User: The target is Transposase IS200-like domain-containing protein.

Target sequence: MNSQTSKVYLFIHVITCVKNKEPLLTKPVRTVLFAHIKKHATENGINVLSVNGTDDHMHIVVQMMPTQNLAQIMKSIRTDSSAWINDGNFIKSHFEWEEGFAALSVSPSGIKQVLDYLEKQEEHHKTKTLESELEVFQKIQI

Starting binder: SQEQEDFELLVDMAVLVLGNKPLSSAEKRRYARALRRMARQAARGEDDGDLTPEEIEAIIEILEMIVAKVRGRSEFLYRLARRAIRRHRRLLAQ

Structure prediction before any mutation:
């Protein structure tokens, strides 16, 4: 066992944008990509509490262990996710994250509000995106 | 539920796979109907009790396209799609 006698509550809210703010994270793309990001994070010992976003950016909330490095965590997630989505040809365009990211600490008292905000944003987009997805596929029918 | 969320992910995967595939007009109509049934199933969280054998076959075909896409790239998506194929094959056998 590590240092489990210490009680550490470090929460970071990270925002990272698609390169040039291209709207490549359409609902089906971001649903699939964010599911992959969560699995990659778990496999690498990164505690991701939330992954949400819009067409052009992603919000990720992590709870950090004191032995972890934020820059290394974000490099792992961003490098793996971009390679994964490009190598799998899940989209027609080349996907890249914009250089850099924004990160803000979140107090233990504020973490619930941040998570609730991101959940509400995700649920709103999920509903509209599903309807839009069905409409797009119907337009393919001739 | 987790099963509902998992199947919603498969619906989104289906949109991506079908959107990148050249399809005849007949194939587009057949898979559009199947995708609509999958979306309904995901929204309800349970099997659609009135699926026809043709609809089930089309759903299995879509799920197999997902398997081919994610094999070697996502173990969890691969397992989700394979589980959904087994479930729909059981429905077809009834």
């Amino acid at each position: 066992m590590n240092s489990q006698t210490s009680k550490v509550y470090l929460f970071i809210h990270v925002i990272t944008c698609v390169k040039n703010k291209e709207p490549l994270l359409t609902k089906p793309v971001r649903t699939v990509l964010f599911a992959h990001i969560k699995k990659h994070a778990t496999e690498n010992g990164i505690n991701v509490l939330s992954v949400n976003g819009t067409d052009d950016h992603m919000h990720i909330v992590v709870q950090m262990m004191p032995t972890q490095n934020l820059a290394q965590i974000m490099k792992s997630i961003r490098t793996d996710s971009s390679a994964w989505i490009n190598d799998g040809n899940f989209i027609k365009s080349h996907f890249e994250w914009e250089e850099g990211f924004a990160a803000l600490s979140v107090s233990p008292s504020g973490i619930k509000q941040v998570l609730d905000y991101l959940e509400k944003q995700e649920e709103h987009h999920k509903t509209k995106t599903l309807e839009s997805e069905l409409e797009v596929f119907q337009k393919i029918q001739i | 539920s987790q099963e509902q969320e998992d199947f919603e992910l498969l619906v989104d995967m289906a949109v991506l796979v079908l959107g990148n595939k050249p399809l005849s007009s007949a194939e587009k109509r057949r898979y559009a109907r199947a995708l609509r049934r999958m979306a309904r199933q995901a929204a309800r969280g349970e099997d659609d009790g009135d699926l026809t054998p043709e609809e089930i076959e089309a759903i299995i075909e879509i799920l197999e396209m997902i398997v081919a896409k994610v094999r070697g790239r996502s173990e969890f998506l691969y397992r989700l799609a394979r589980r959904a194929i087994r479930r729909h094959r059981r429905l077809l056998a009834q």

All structures and effects here are computed by predicting the interface, not measured.

Tell me what mutating the binder's arginine 29 to glutamate and phenylalanine 76 to tyrosine does to affinity.

Expert: Lowers it, by prediction. In helix 2, Arg29 grazes the target's Gln141 and Ile142, while Glu29 makes no lasting contact. In helix 4, Tyr76 rests against the target's Lys39 just as phenylalanine does. Either the charge reversal or the added hydroxyl could be responsible. The starting design remains the incumbent.

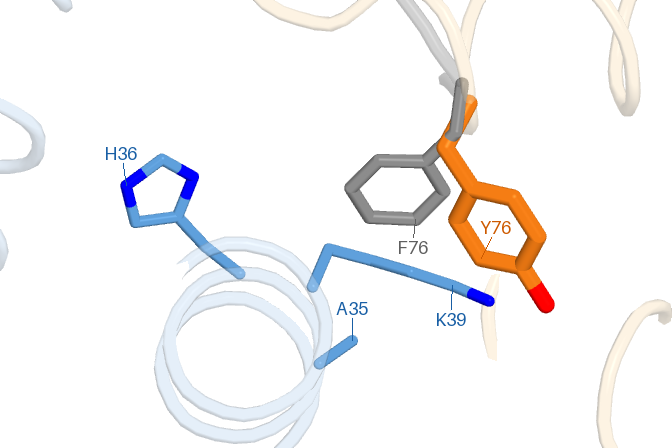
Phenylalanine 76 to tyrosine near the target's Ala35, His36 and Lys39, with the old side chain gray, the new one orange and target residues blue. Each close-up shows one of several predicted models, with close polar atoms joined by dashes; the discussion ignores those that don't recur across predictions.

User: Do glutamate 8 to glutamine, phenylalanine 76 to leucine and leucine 77 to alanine undermine what the incumbent does well?

Expert: Yes, severely, in the prediction, and no reliable pose emerges. In the incumbent, Glu8 in helix 1 forms a salt bridge with the target's Lys126, while Phe76 and Leu77 lie against its Lys39 and Trp84. Removing a charge and shrinking both hydrophobic side chains may cost too much at once.

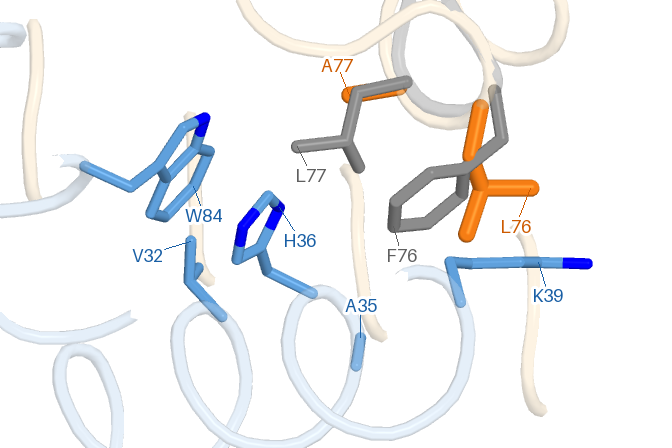
Phenylalanine 76 to leucine and leucine 77 to alanine, overlaid on the earlier pose near the target's Lys39 and Trp84.

User: What's the effect on binding of aspartate 12 to glutamate with lysine 28 to arginine?

Expert: Neutral, as modelled. Asp12 in helix 1 sits against the target's Lys27, Pro28 and Thr31. Glu12 keeps that packing and the salt bridge to Lys27, losing a hydrogen bond to Thr31 but also an unfavorable approach to the target's Glu133. Those changes may offset each other. In helix 2, Arg28 gives up lysine's contact with the target's Ile140. Neither mutation is kept.

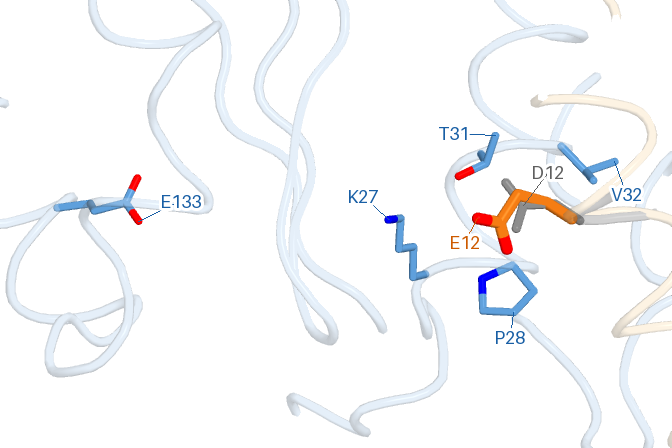
Aspartate 12 to glutamate beside the target's Lys27, Pro28, Thr31 and Glu133.

User: What would you expect from aspartate 12 to serine, leucine 18 to phenylalanine and lysine 28 to leucine?

Expert: Expect much weaker binding, in a different pose. Ser12 and Leu28 have no stable contact with the target. Residue 18 in helix 1 leaves the target's Phe137 for its Trp84, Gly88 and Phe90. Serine may be too small to hold its site, though the rearrangement obscures each mutation's share.

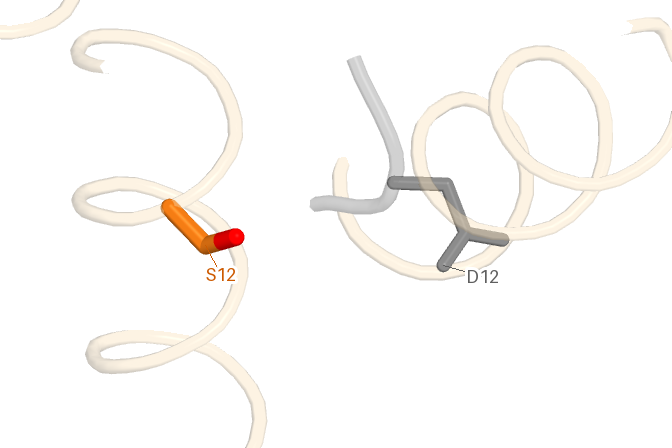
Aspartate 12 to serine, with the old binder overlaid on the new pose and no target residue close enough to draw.

User: Tell me what aspartate 12 to glutamate with phenylalanine 76 to arginine does to affinity.

Expert: Predicted affinity falls sharply, and the binder cannot be placed with confidence. Glu12 is tolerated in an earlier design, so suspicion falls on Arg76, which would put a positive charge where a ring meets the target's positive Lys39.

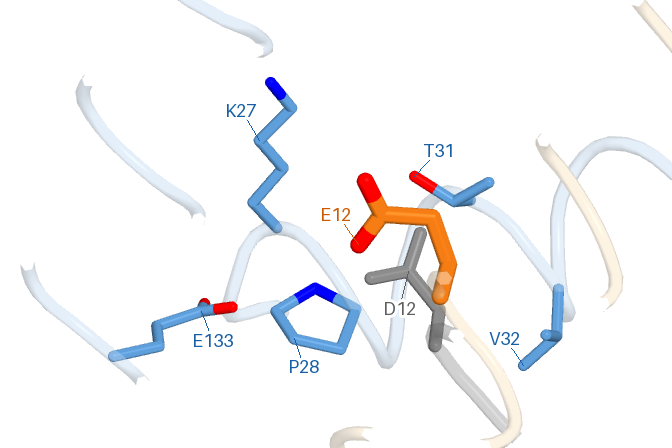
Aspartate 12 to glutamate, shown with the target's Lys27, Pro28 and Thr31.

User: Do aspartate 12 to leucine and arginine 36 to leucine undermine the incumbent?

Expert: Yes, predicted binding is far weaker and the pose is uncertain. Leucine cannot reproduce Asp12's polar bonds to the target's Lys27 and Thr31. Arg36 in helix 2 only brushes the target's Leu134 and Gln138, but replacing it could also affect the binder's own fold. The cause is unresolved.

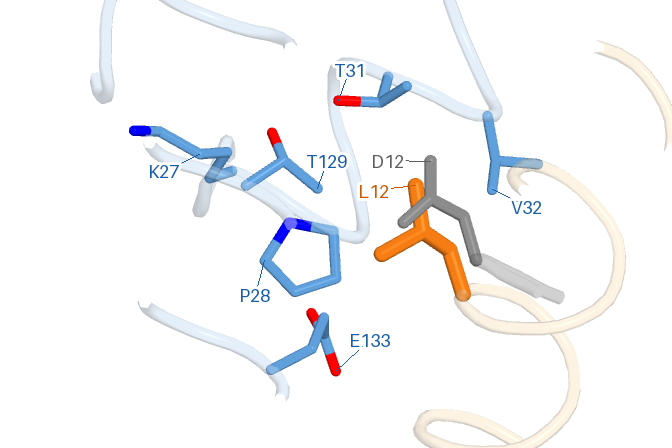
Aspartate 12 to leucine near the target's Lys27, Pro28, Thr31 and Glu133.

User: What's the effect of methionine 13 to phenylalanine with phenylalanine 76 to serine?

Expert: Strongly negative, by prediction, with no trustworthy pose. The flexible Met13 in helix 1 fits against the target's Val32 and Phe90, where a rigid ring may be too bulky. Serine also offers little to replace Phe76's packing against the target's Lys39.

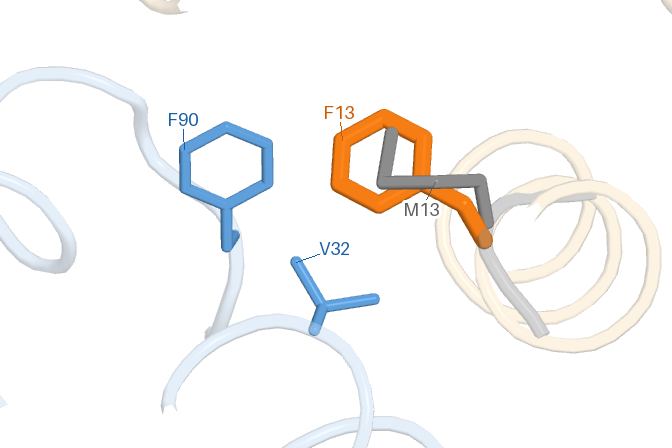
Methionine 13 to phenylalanine, overlaid on the earlier pose beside the target's Val32 and Phe90.

User: What would you expect from methionine 13 to tyrosine with leucine 35 to tryptophan?

Expert: Expect weaker binding, probably. The binder docks differently, and neither new ring engages the target steadily. Met13's contacts with the target's Val32 and Phe90 disappear, as does the contact between Leu35 in helix 2 and the target's Phe137. Crowding at either position could explain it.

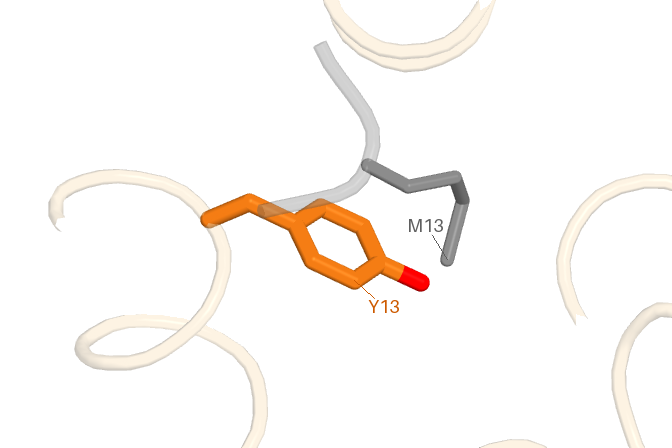
Methionine 13 to tyrosine, with the old binder overlaid on the new pose and no target residue near enough to show.

User: Tell me what leucine 16 to isoleucine does to affinity.

Expert: Raises it, according to the prediction. This helix 1 residue stays against the target's Pro28 and Val29 and trades Val32 for Phe90, while the binder's Leu9 also loses touch with Val32. The side chains are equal in size, so isoleucine's branching probably suits this hydrophobic patch better. This design becomes the incumbent.

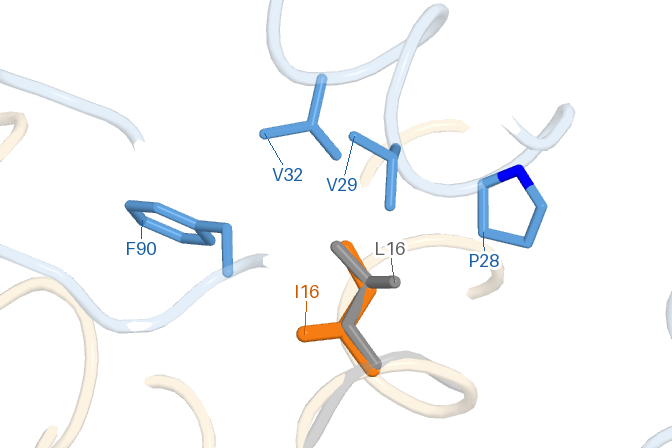
Leucine 16 to isoleucine among the target's Pro28, Val29, Val32 and Phe90.

User: Does phenylalanine 76 to glutamine undermine the incumbent?

Expert: No, it keeps pace in predicted binding, though the pose shifts. Gln76 leaves the target's Lys39 and just skims Thr31. The binder's Leu9 slides from the target's Thr31 and Ala35 to Lys27 and Pro28, Met13 also reaches Pro28, and Asp12 stops packing against Lys27. The new contacts may compensate for the lost ring. Phe76 stays.

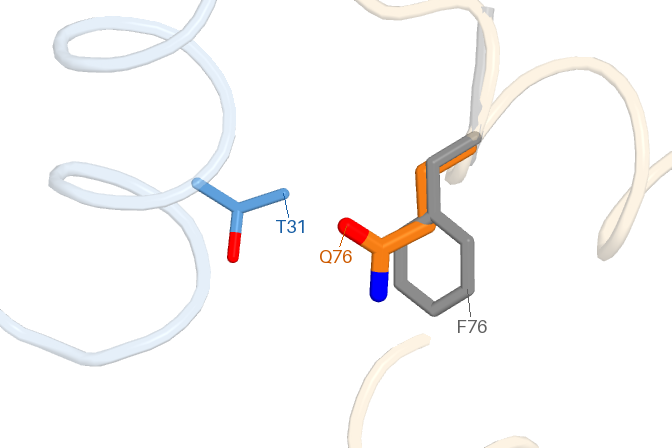
Phenylalanine 76 to glutamine near the target's Thr31, with the old binder overlaid on the new pose.

User: What's the effect of glutamate 5 to glutamine?

Expert: Neutral, as computed. Neither side chain at this helix 1 position holds a contact with the target, so its charge seems to matter little. The binder's Ala32 loses touch with the target's Gln141 at no evident cost. The mutation is dropped.

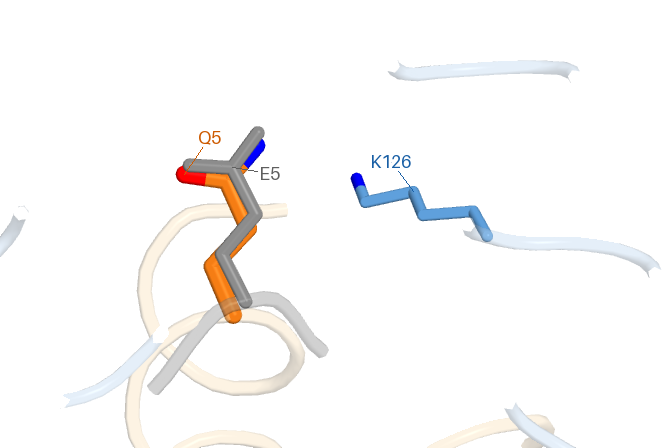
Glutamate 5 to glutamine, shown with the target's Lys126.

User: What would you expect from leucine 35 to isoleucine?

Expert: Expect roughly unchanged binding. Ile35 and the binder's Ala32 both come away from the target's Phe137, Lys28 leaves its Ile140, and Asp12 no longer sits near its like-charged Glu133. That suggests these helix 2 contacts contribute little. The incumbent stands.

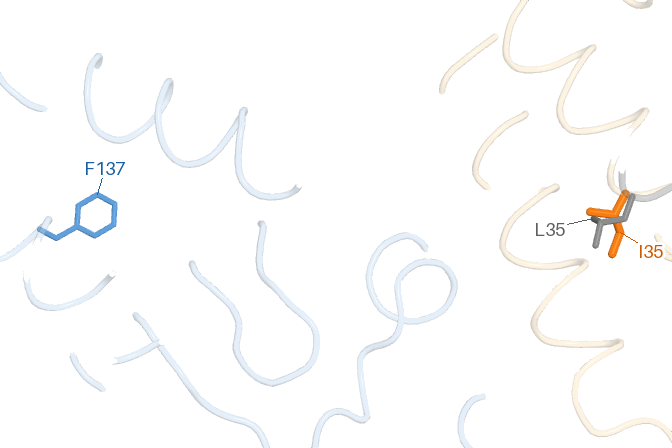
Leucine 35 to isoleucine near the target's Phe137.

User: Tell me what aspartate 12 to tyrosine, asparagine 20 to glutamine and phenylalanine 76 to tryptophan do to affinity.

Expert: They raise predicted affinity. Tyr12 covers the target's Lys27, Pro28 and Thr31 without aspartate's salt bridge or hydrogen bond. In helix 1, Asn20 only grazes the target's Asn89 and Lys92, whereas the longer Gln20 hydrogen bonds to the Asn89 backbone. Trp76 spreads beyond the target's Lys39 to Ala35 and His36.

In the binder's loop, Ser74 gains contact with the target's Trp84, while Arg73 loses its hydrogen bond there and its packing against Gly88. Broader rings and longer reach plausibly help, but no mutation can be credited alone. All three enter the incumbent.

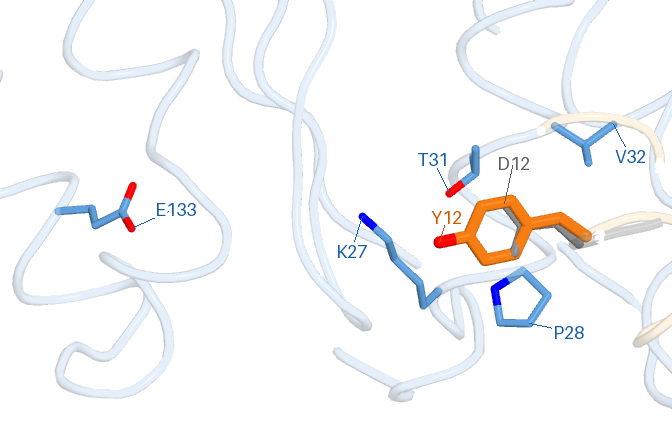
Aspartate 12 to tyrosine against the target's Lys27, Pro28 and Thr31.

User: Do leucine 9 to valine and methionine 13 to leucine undermine the incumbent?

Expert: No, they build on it, with stronger predicted binding. Val9 keeps the target's Ala35 and exchanges Thr31 for Val32, while Leu13 retains methionine's partners, Val32 and Phe90. The binder's Arg73 recovers its contacts with the target's Trp84 and Gly88, though Ser74 leaves Trp84 and Trp76 leaves His36. Compact side chains may let helix 1 settle more snugly. Both mutations are carried forward.

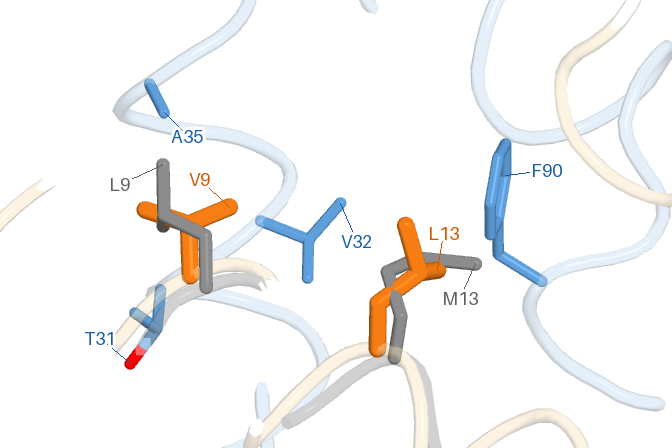
Leucine 9 to valine and methionine 13 to leucine beside the target's Thr31, Val32, Ala35 and Phe90.

User: What's the effect of lysine 69 to alanine with leucine 77 to glutamine?

Expert: Strongly negative, as modelled. Lys69 in helix 3 hydrogen bonds to the backbone of the target's Gly88 and Asn89 and lies against Phe90, and alanine loses all of this. Polar Gln77 only brushes the target's Val32, Trp84 and Phe90, where leucine packs against Trp84. The binder's Val9 also loses the target's Ala35, and Arg73 its bond to Trp84. Either mutation could loosen this part of the interface.

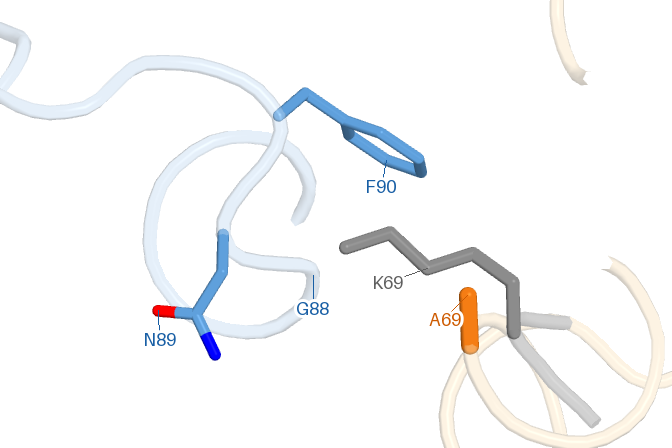
Lysine 69 to alanine near the target's Gly88, Asn89 and Phe90.

User: What would you expect from valine 9 to alanine, valine 15 to proline and tryptophan 76 to tyrosine?

Expert: Expect far weaker binding, with no dependable pose. Ala9 offers less surface to the target's Val32 and Ala35, and Tyr76 less to its Ala35 and Lys39. Val15 touches the target's Pro28 from within helix 1, which a proline would probably distort.

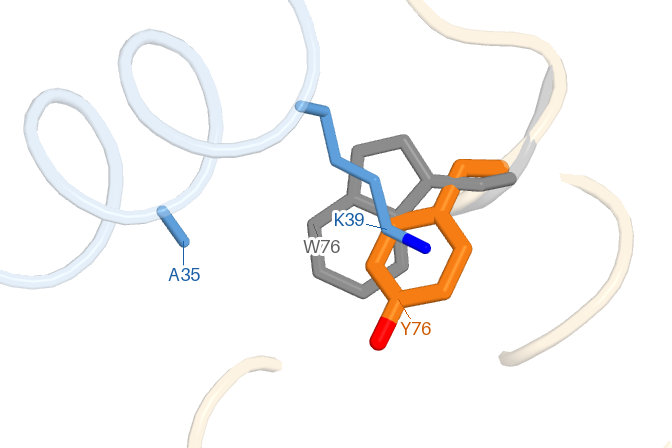
Tryptophan 76 to tyrosine, overlaid on the earlier pose near the target's Ala35 and Lys39.

User: Tell me what valine 9 to alanine, arginine 73 to lysine and tryptophan 76 to arginine do to affinity.

Expert: They greatly lower predicted affinity and leave the pose unresolved. Arg73 hydrogen bonds with the target's Trp84 and Asp87 and packs against Asp87 and Gly88, a fit lysine may not reproduce despite sharing its charge. Ala9 again trims hydrophobic surface, and Arg76 again risks repelling the target's Lys39.

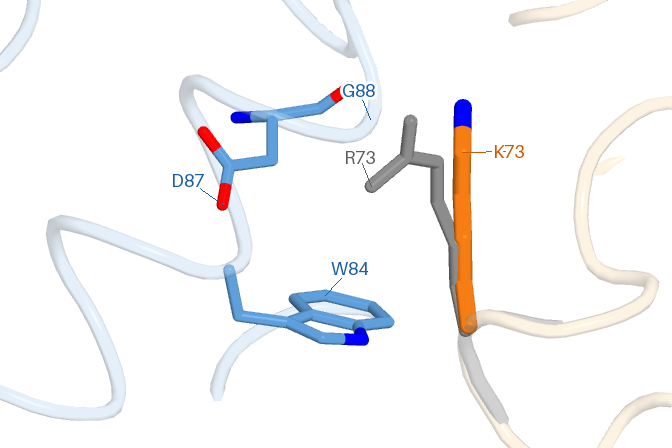
Arginine 73 to lysine, overlaid on the earlier pose beside the target's Trp84, Asp87 and Gly88.

User: Does tyrosine 12 to arginine undermine the incumbent?

Expert: Yes, predicted binding weakens. Arg12 touches the same target residues, Lys27, Pro28 and Thr31, so the contacts alone don't explain it. A positive charge beside Lys27 is a plausible cause, as is the loss of the flat ring. Tyr12 stays.

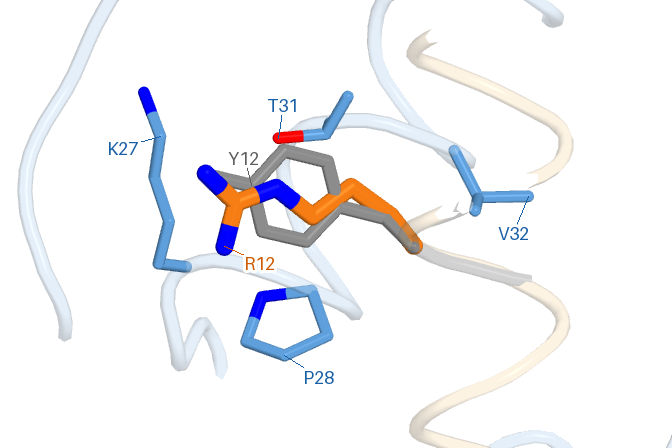
Tyrosine 12 to arginine beside the target's Lys27, Pro28 and Thr31.

User: Which design is best overall, and what does this target want?

Expert: The best carries Val9, Tyr12, Leu13, Ile16, Gln20 and Trp76. It has a confidently modelled interface and is predicted to bind far better than the starting design.

Final binder: SQEQEDFEVLVYLAVIVLGQKPLSSAEKRRYARALRRMARQAARGEDDGDLTPEEIEAIIEILEMIVAKVRGRSEWLYRLARRAIRRHRRLLAQ

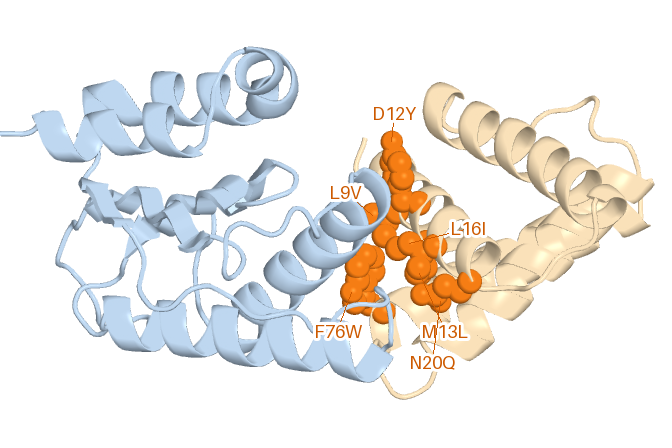
The final complex, with the target pale blue, the binder pale orange and side chains that differ from the start as orange spheres.

The predictions favor compact, branched hydrophobic residues at binder positions 9, 13, 15 and 16, covering the target's Pro28, Val29, Val32, Ala35 and Phe90. They favor broad rings alongside: Tyr12 over the target's Lys27, Pro28 and Thr31, and Trp76 over its Ala35 and Lys39. The binder's Gln20, Lys69 and Arg73 supply long side chains that reach the target's backbone from Asp87 to Asn89, and Leu77 gives the target's Trp84 a hydrophobic partner.

They disfavor arginine at binder position 12. With less certainty, since the mutations come in groups, they also argue against arginine at 76, rings at 13, proline within helix 1, alanine at 9 or 69, and small or polar residues at 77.